# Designing a minibinder for an autophagy-related protein

The target is an autophagy-related protein from a viral metagenome.

Target sequence: MTDAAYKALDFFEHGKVYFTKKILFKDRHSFEKRSSEANKIMEKYSNRIPVICECIGEGLPKIDRNKYLAPSDLSMAQFLYVIRKRIKIKPEQSIYIFVGNSVVVAGCQTIGTVYEHHKDLDGFLYTYYSGENTFG

Starting binder sequence: SEILKGVSPEILMEALMEYMIYMLEKQIAKQKAEGDQDPDGEFLIFPAINYETMEKAIKYYRERKAQQ

This is the structural model for those sequences.
Amino acid sequence: MTDAAYKALDFFEHGKVYFTKKILFKDRHSFEKRSSEANKIMEKYSNRIPVICECIGEGLPKIDRNKYLAPSDLSMAQFLYVIRKRIKIKPEQSIYIFVGNSVVVAGCQTIGTVYEHHKDLDGFLYTYYSGENTFG
Amino acid sequence: SEILKGVSPEILMEALMEYMIYMLEKQIAKQKAEGDQDPDGEFLIFPAINYETMEKAIKYYRERKAQQ
């Protein structure tokens, strides 16, 4: 397991509530509401995956929208390209994106494949981003 | 189809990605005009990937390479 993977796992287990007091999508909405929303939207858009993208690091801008519907056959690399463009970061800042509790996902995998392996019980696919200076 | 003749699959994919970004920016602008700035508001819906266009570009690229 890489150092980056260990840090991300540690954050999800120990830090997401304690130090930053970040209120995540799961903290803002009950499981029942999240599950109902994911099921309803997938019925309406059968070839799309409901994805949440949130900041878990410090010193990075918050993305201006958290909820996305991505085509199931879009690659992870293509999805992340679009997400990176939406995060208004300084040129010198690095960014790391995590899927569920995994640090690394092969860029050639489709969103649909990643969804099947990493989807939450509520039906959403959760992605998170952080900067290198978050752990500095 | 004339547009596809001179375009590598990589360039076409880049253009499609930039188009997705443009369309998402339009969705956000519409929501801001309506006063919605909640990050948990409406879904941002990626434009459908035009598989027919992508398939044509790949086929076009393969055919041109095979004729070299």

All structures and binding effects here are computed, and none has been tested experimentally.

## Trial 1: D36H

Q: What happens when the binder's Asp36 becomes histidine?

A: The variant ranks far lower than the starting design, which remains the incumbent. Asp36 sits in a loop and hydrogen-bonds through backbone to the target's Arg65. With histidine, no reliable binding arrangement emerges. A small, negative side chain may suit the neighborhood of that arginine better.

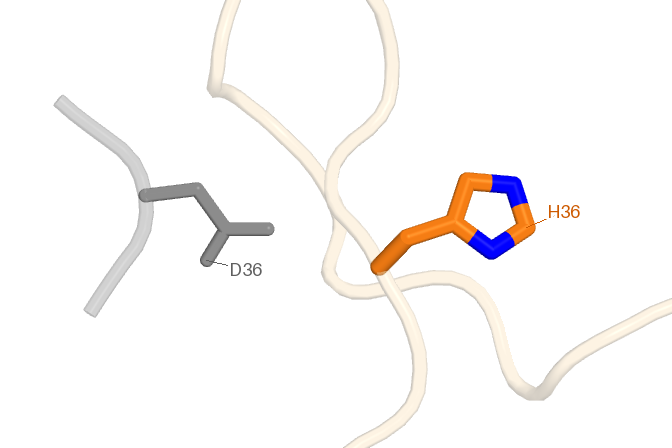
D36H laid onto the earlier pose, with the old side chain gray and the new one orange; target residues, blue in these close-ups, are too distant to appear. Each close-up shows one of several predicted models, with close polar atoms joined by dashes; the discussion ignores those that don't recur across predictions.

## Trial 2: D40V/A48L

Q: How do valine at binder loop position 40 and leucine at 48 fare?

A: Predicted affinity increases, and the pair becomes the incumbent. Ala48 only grazed the target's Arg48, whereas leucine packs against both Asn47 and Arg48. Valine gives up Asp40's salt bridge to target Arg28 and its hydrogen bonds to His29, Asn66 and Lys67. Leucine's added packing may outweigh that loss, though contacts also shift elsewhere and this trial cannot separate the mutations.

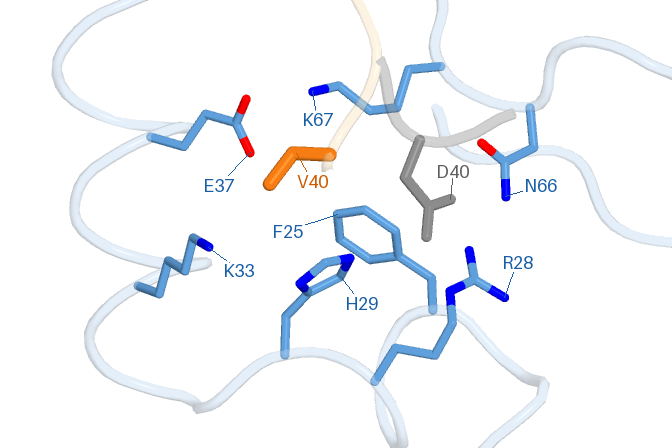
D40V with target Phe25, Arg28, His29, Asn66 and Lys67.

## Trial 3: P47T

Q: What does threonine do in place of the binder's Pro47?

A: It ranks far lower and is dropped. Pro47 only brushes the target's Arg48 and Pro71, so direct contacts hardly explain why the variant cannot be placed confidently. Proline's ring restricts the backbone and may hold the loop in shape.

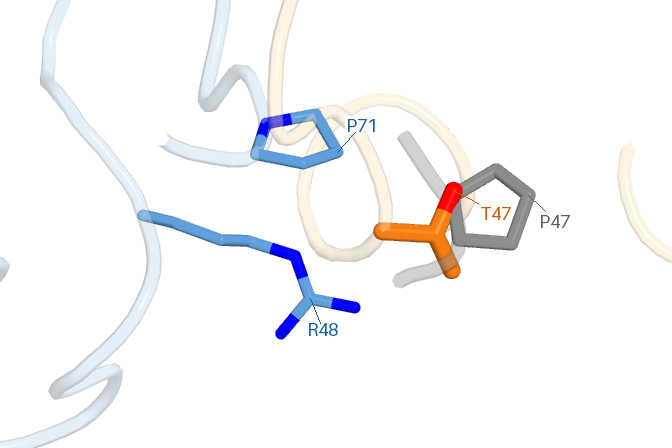
P47T laid onto the earlier pose, with target Arg48 and Pro71.

## Trial 4: E42R/F43P

Q: What follows from arginine at binder position 42 and proline at 43?

A: Predicted affinity decreases sharply, so the incumbent stays. In this loop, Glu42 lies at the edge of the target's Lys67, while Phe43 nestles among target residues including Ile41, Pro50, Leu69 and Phe124. The variant has no dependable pose. Placing a positive charge near lysine or removing the aromatic ring could each contribute.

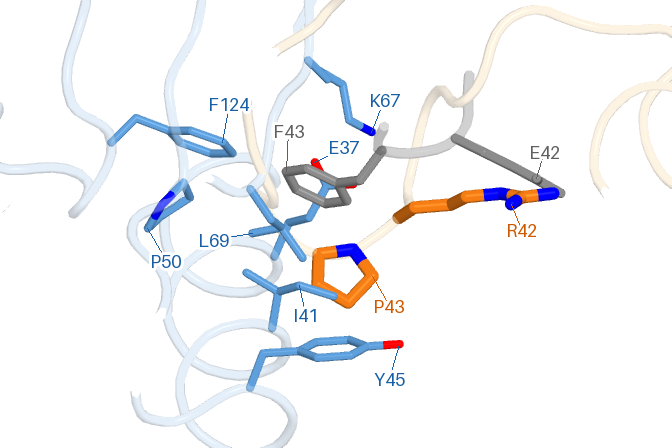
E42R/F43P laid onto the earlier pose, with target Ile41, Pro50, Lys67, Leu69 and Phe124.

## Trial 5: E25M/F46V

Q: How does the binder respond to methionine at 25 and valine at 46?

A: It ranks lower, and neither mutation is kept. On the binder's first helix, methionine loses Glu25's salt bridge to target Arg86. In the loop, valine preserves Phe46's backbone hydrogen bonds but no longer reaches the target's Tyr68, Leu74, Phe79 or Val82. Both the lost charge pair and the underfilled hydrophobic pocket are plausible costs.

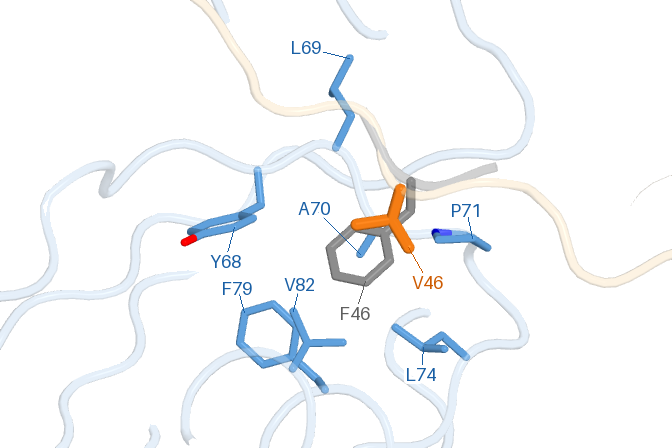
F46V with target Tyr68, Leu69, Pro71, Leu74, Phe79 and Val82.

## Trial 6: M17L/E25D

Q: What about leucine at 17 and aspartate at 25, both on the binder's first helix?

A: Predicted affinity is essentially unchanged, and the incumbent stands. Leucine packs against the target's Gln78 and Tyr81 as methionine did, and aspartate keeps the salt bridge to Arg86. Each preserves the old chemistry, which probably explains the tie. A new salt bridge between binder Asp36 and target Arg65 brings no clear net gain.

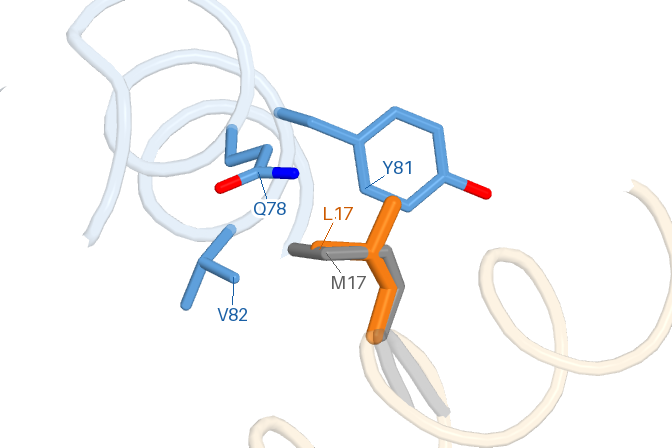
M17L with target Gln78, Tyr81 and Val82.

## Trial 7: L44S

Q: How does serine compare with the binder's Leu44?

A: L44S ranks much lower and is discarded, with no convincing complex predicted. Leu44 rests against the target's Arg65 and Tyr68 while its backbone pairs with Lys67 and Leu69. Serine could form the same backbone bonds, so the likely loss is the nonpolar bulk that supports them.

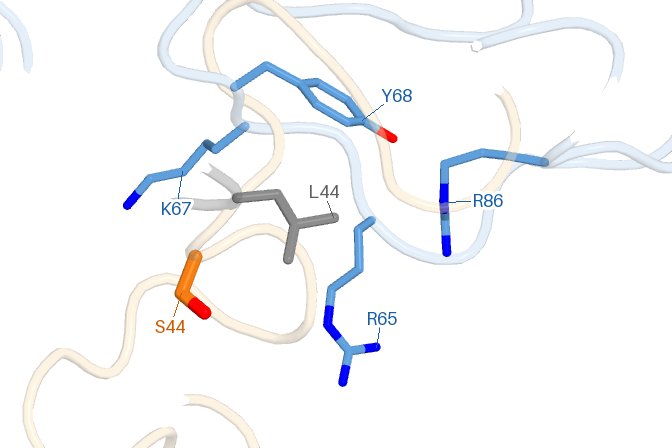
L44S laid onto the earlier pose, with target Arg65, Lys67, Tyr68 and Arg86.

## Trial 8: P47L

Q: What happens with leucine at the binder's position 47?

A: Predicted affinity decreases steeply, leaving the incumbent in place. As with threonine, the model finds no trustworthy pose. Polar and hydrophobic replacements both fare badly at a position with little target contact, which points toward proline's backbone geometry.

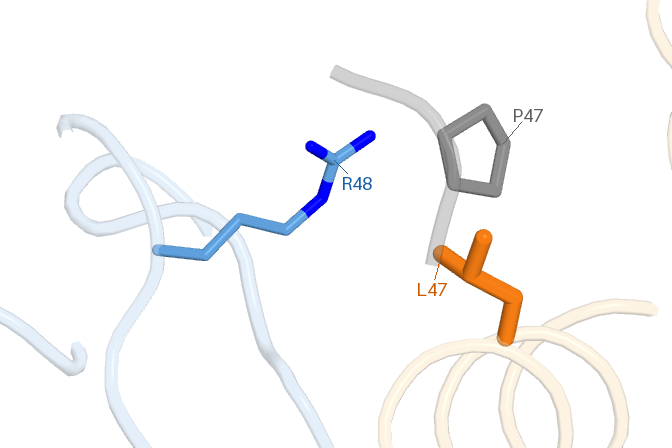
P47L laid onto the earlier pose, with target Arg48.

## Trial 9: F43P/I45V

Q: Where does the binder land with proline at 43 and valine at 45?

A: It ranks about level with the incumbent, which is retained. Valine keeps Ile45's contacts with the target's Tyr45, Arg48 and Leu69. Proline holds on to target Lys67 and Leu69 but loses the rest of Phe43's pocket, at surprisingly little overall cost. The aromatic ring is dispensable in this combination, casting suspicion on E42R, or its pairing with proline, in trial 4.

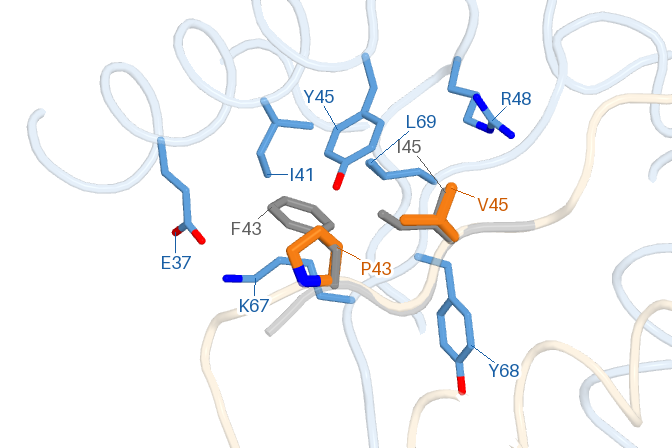
F43P/I45V with target Ile41, Tyr45, Arg48, Lys67 and Leu69.

## Trial 10: F46R

Q: What is the effect of arginine in place of the binder's Phe46?

A: The design ranks far lower and is set aside, lacking a credible pose. Phe46 fills a pocket lined by the target's Tyr68, Leu69, Pro71, Leu74, Phe79 and Val82. Burying a charge there is probably costly. Together with the valine variant, this suggests a preference for large, nonpolar side chains.

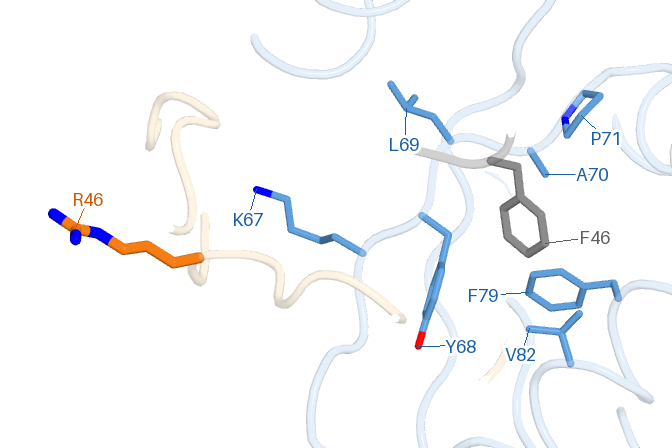
F46R laid onto the earlier pose, with target Tyr68, Leu69, Pro71, Phe79 and Val82.

## Trial 11: M17F/F43L

Q: How do phenylalanine at binder position 17 and leucine at 43 perform?

A: Predicted affinity decreases, so neither carries forward. Phe17 meets the same target residues as methionine, Gln78 and Tyr81, while Leu43 loses the target's Glu37, Pro50 and Phe124. Elsewhere, binder Met20 replaces Ile21 against target Val82, and binder Leu48 slips off target Asn47. Since the proline variant lost more at 43 and still tied, the bulkier residue at 17 may share the blame.

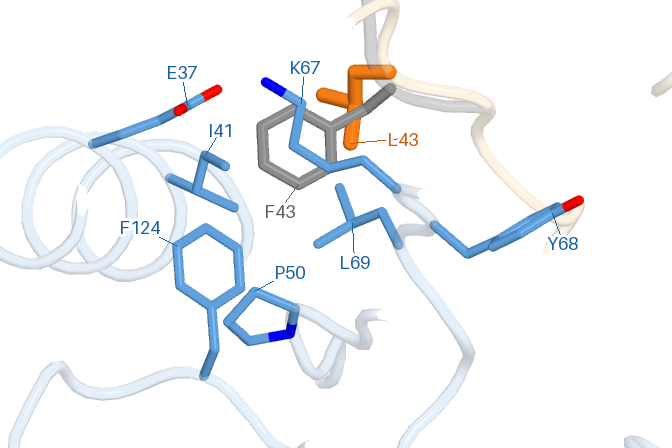
F43L with target Glu37, Ile41, Pro50, Leu69 and Phe124.

## Trial 12: I45M

Q: What does methionine do at the binder's loop position 45?

A: It ranks far lower, and isoleucine stays. Both side chains pack against the target's Tyr45, Arg48 and Leu69, so the contacts do not explain the drop. Isoleucine and the valine of trial 9 both branch next to the backbone, which may favor an extended loop shape that flexible methionine holds less well.

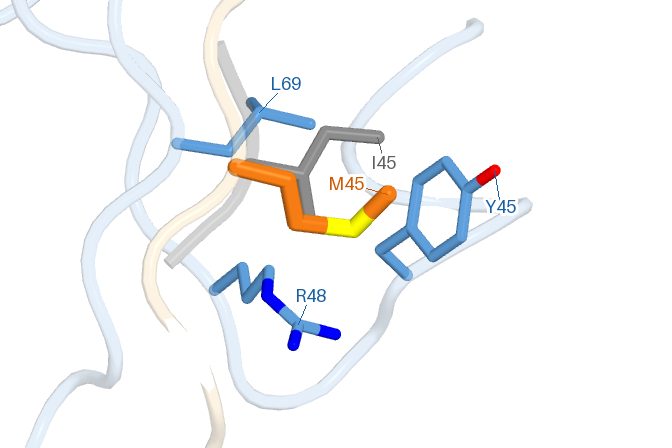
I45M with target Tyr45, Arg48 and Leu69.

## Trial 13: V40D

Q: What happens when the binder's Val40 returns to aspartate?

A: Predicted affinity increases, making this the incumbent, with Leu48 retained. Valine only skimmed the target's His29 and Lys67. Aspartate packs against Phe25 and His29, restores the salt bridge to Arg28, and hydrogen-bonds with His29, Asn66 and the Lys67 region through backbone. A carboxylate appears well matched to this polar, positive patch. Trial 2's gain therefore seems to have come from A48L, despite D40V.

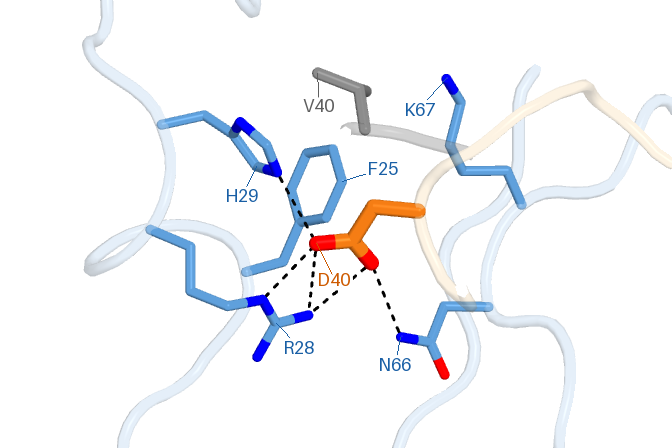
V40D, with the old binder laid onto the new pose, beside target Phe25, Arg28, His29, Asn66 and Lys67.

## Trial 14: M17L/Q37N

Q: How does the binder fare with leucine at 17 and asparagine at 37?

A: The pair ranks much lower and is dropped, with no reliable pose. Met17 lies against the target's Gln78 and Tyr81, while the loop residue Gln37 makes only glancing contact with target Arg65. M17L was tolerated in trial 6, so Q37N is suspect, but the background differs and the contacts offer little explanation.

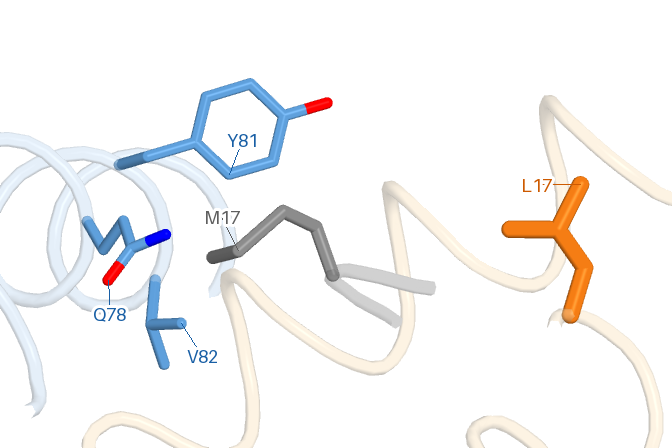
M17L laid onto the earlier pose, with target Gln78, Tyr81 and Val82.

## Trial 15: I28V

Q: What comes of changing Ile28 to valine on the binder's first helix?

A: Predicted affinity decreases sharply, and the incumbent holds. Ile28 packs against the target's Arg65 and Arg86, whose side chains have nonpolar stems. Valine is just one carbon smaller, yet its complex cannot be modeled confidently. That extra reach may matter here.

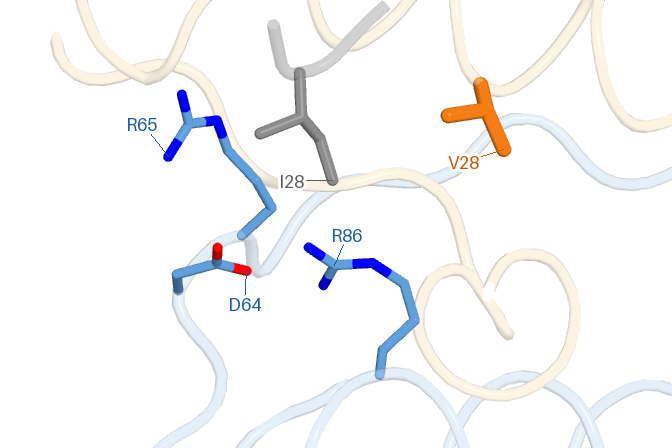
I28V laid onto the earlier pose, with target Asp64, Arg65 and Arg86.

## Trial 16: M17L/I28V

Q: What if the binder carries leucine at 17 together with valine at 28?

A: This combination ranks far lower than the incumbent and is not kept. The binding arrangement is again uncertain. I28V does this alone, so there is no need to blame the change beside target Gln78 and Tyr81, though it provides no rescue.

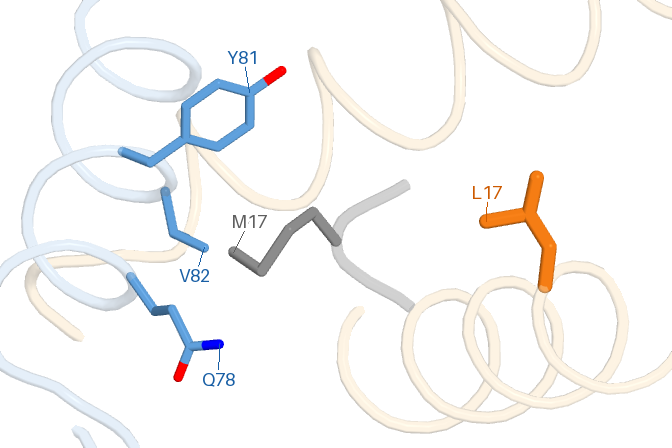
M17L laid onto the earlier pose, near target Gln78, Tyr81 and Val82.

## Trial 17: M17L/Q31Y

Q: What results from leucine at binder position 17 and tyrosine at 31?

A: Predicted affinity decreases greatly, with no settled pose, and the incumbent remains. Gln31, on the first helix, hydrogen-bonds to the target's Arg65, and tyrosine's rigid ring may be unable to reproduce that bond. M17L is never tested alone, so its share is unresolved.

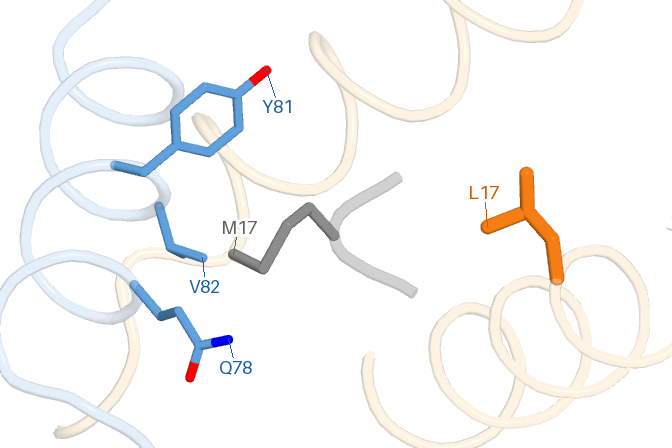
M17L laid onto the earlier pose, beside target Gln78, Tyr81 and Val82.

## The final design

The best design comes from trial 13. It ranks far higher than the start and has a confidently predicted interface. Because position 40 returns to aspartate, A48L is the only net mutation and accounts for the predicted gain.

Final binder sequence: SEILKGVSPEILMEALMEYMIYMLEKQIAKQKAEGDQDPDGEFLIFPLINYETMEKAIKYYRERKAQQ

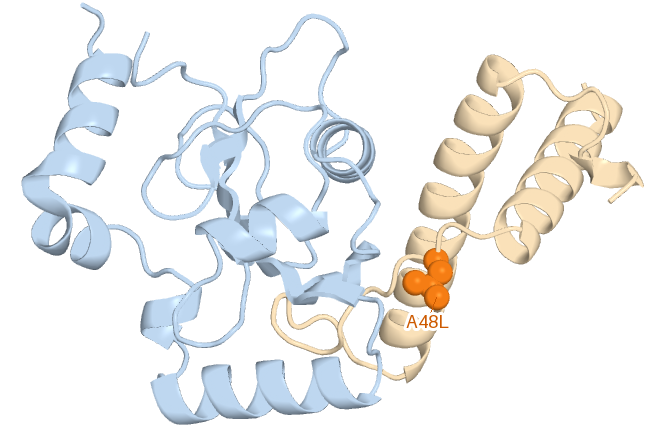
The final complex, with the target pale blue, the binder pale orange and the A48L side chain as orange spheres.

## What this target wants from a binder

The predictions favor a binder loop whose backbone pairs with the target's Lys67 and Leu69, supported by hydrophobic side chains. Leu44 covers target Tyr68, a branched residue at 45 meets target Tyr45, and Phe46 fills the pocket around target Phe79 and Val82. Pro47 probably shapes the loop, and Leu48 extends the packing to target Asn47 and Arg48. Phe43 is well embedded, although proline is tolerated there alongside I45V.

Around this core, the models favor acidic binder residues near the target's arginines: Asp40 by Arg28, Asp36 by Arg65, and probably glutamate or aspartate at 25 by Arg86. On the binder's helix, they favor keeping Ile28 against target Arg65 and Arg86, with Met17 and Ile21 along target Tyr81.

The clearest things to avoid are a charge at binder position 46, a small polar residue at 44, methionine at 45, histidine at 36, valine at 28 or 40, and replacing Pro47. E42R, Q37N, Q31Y and M17F also warrant caution, though their lower predicted affinities come only from paired mutations.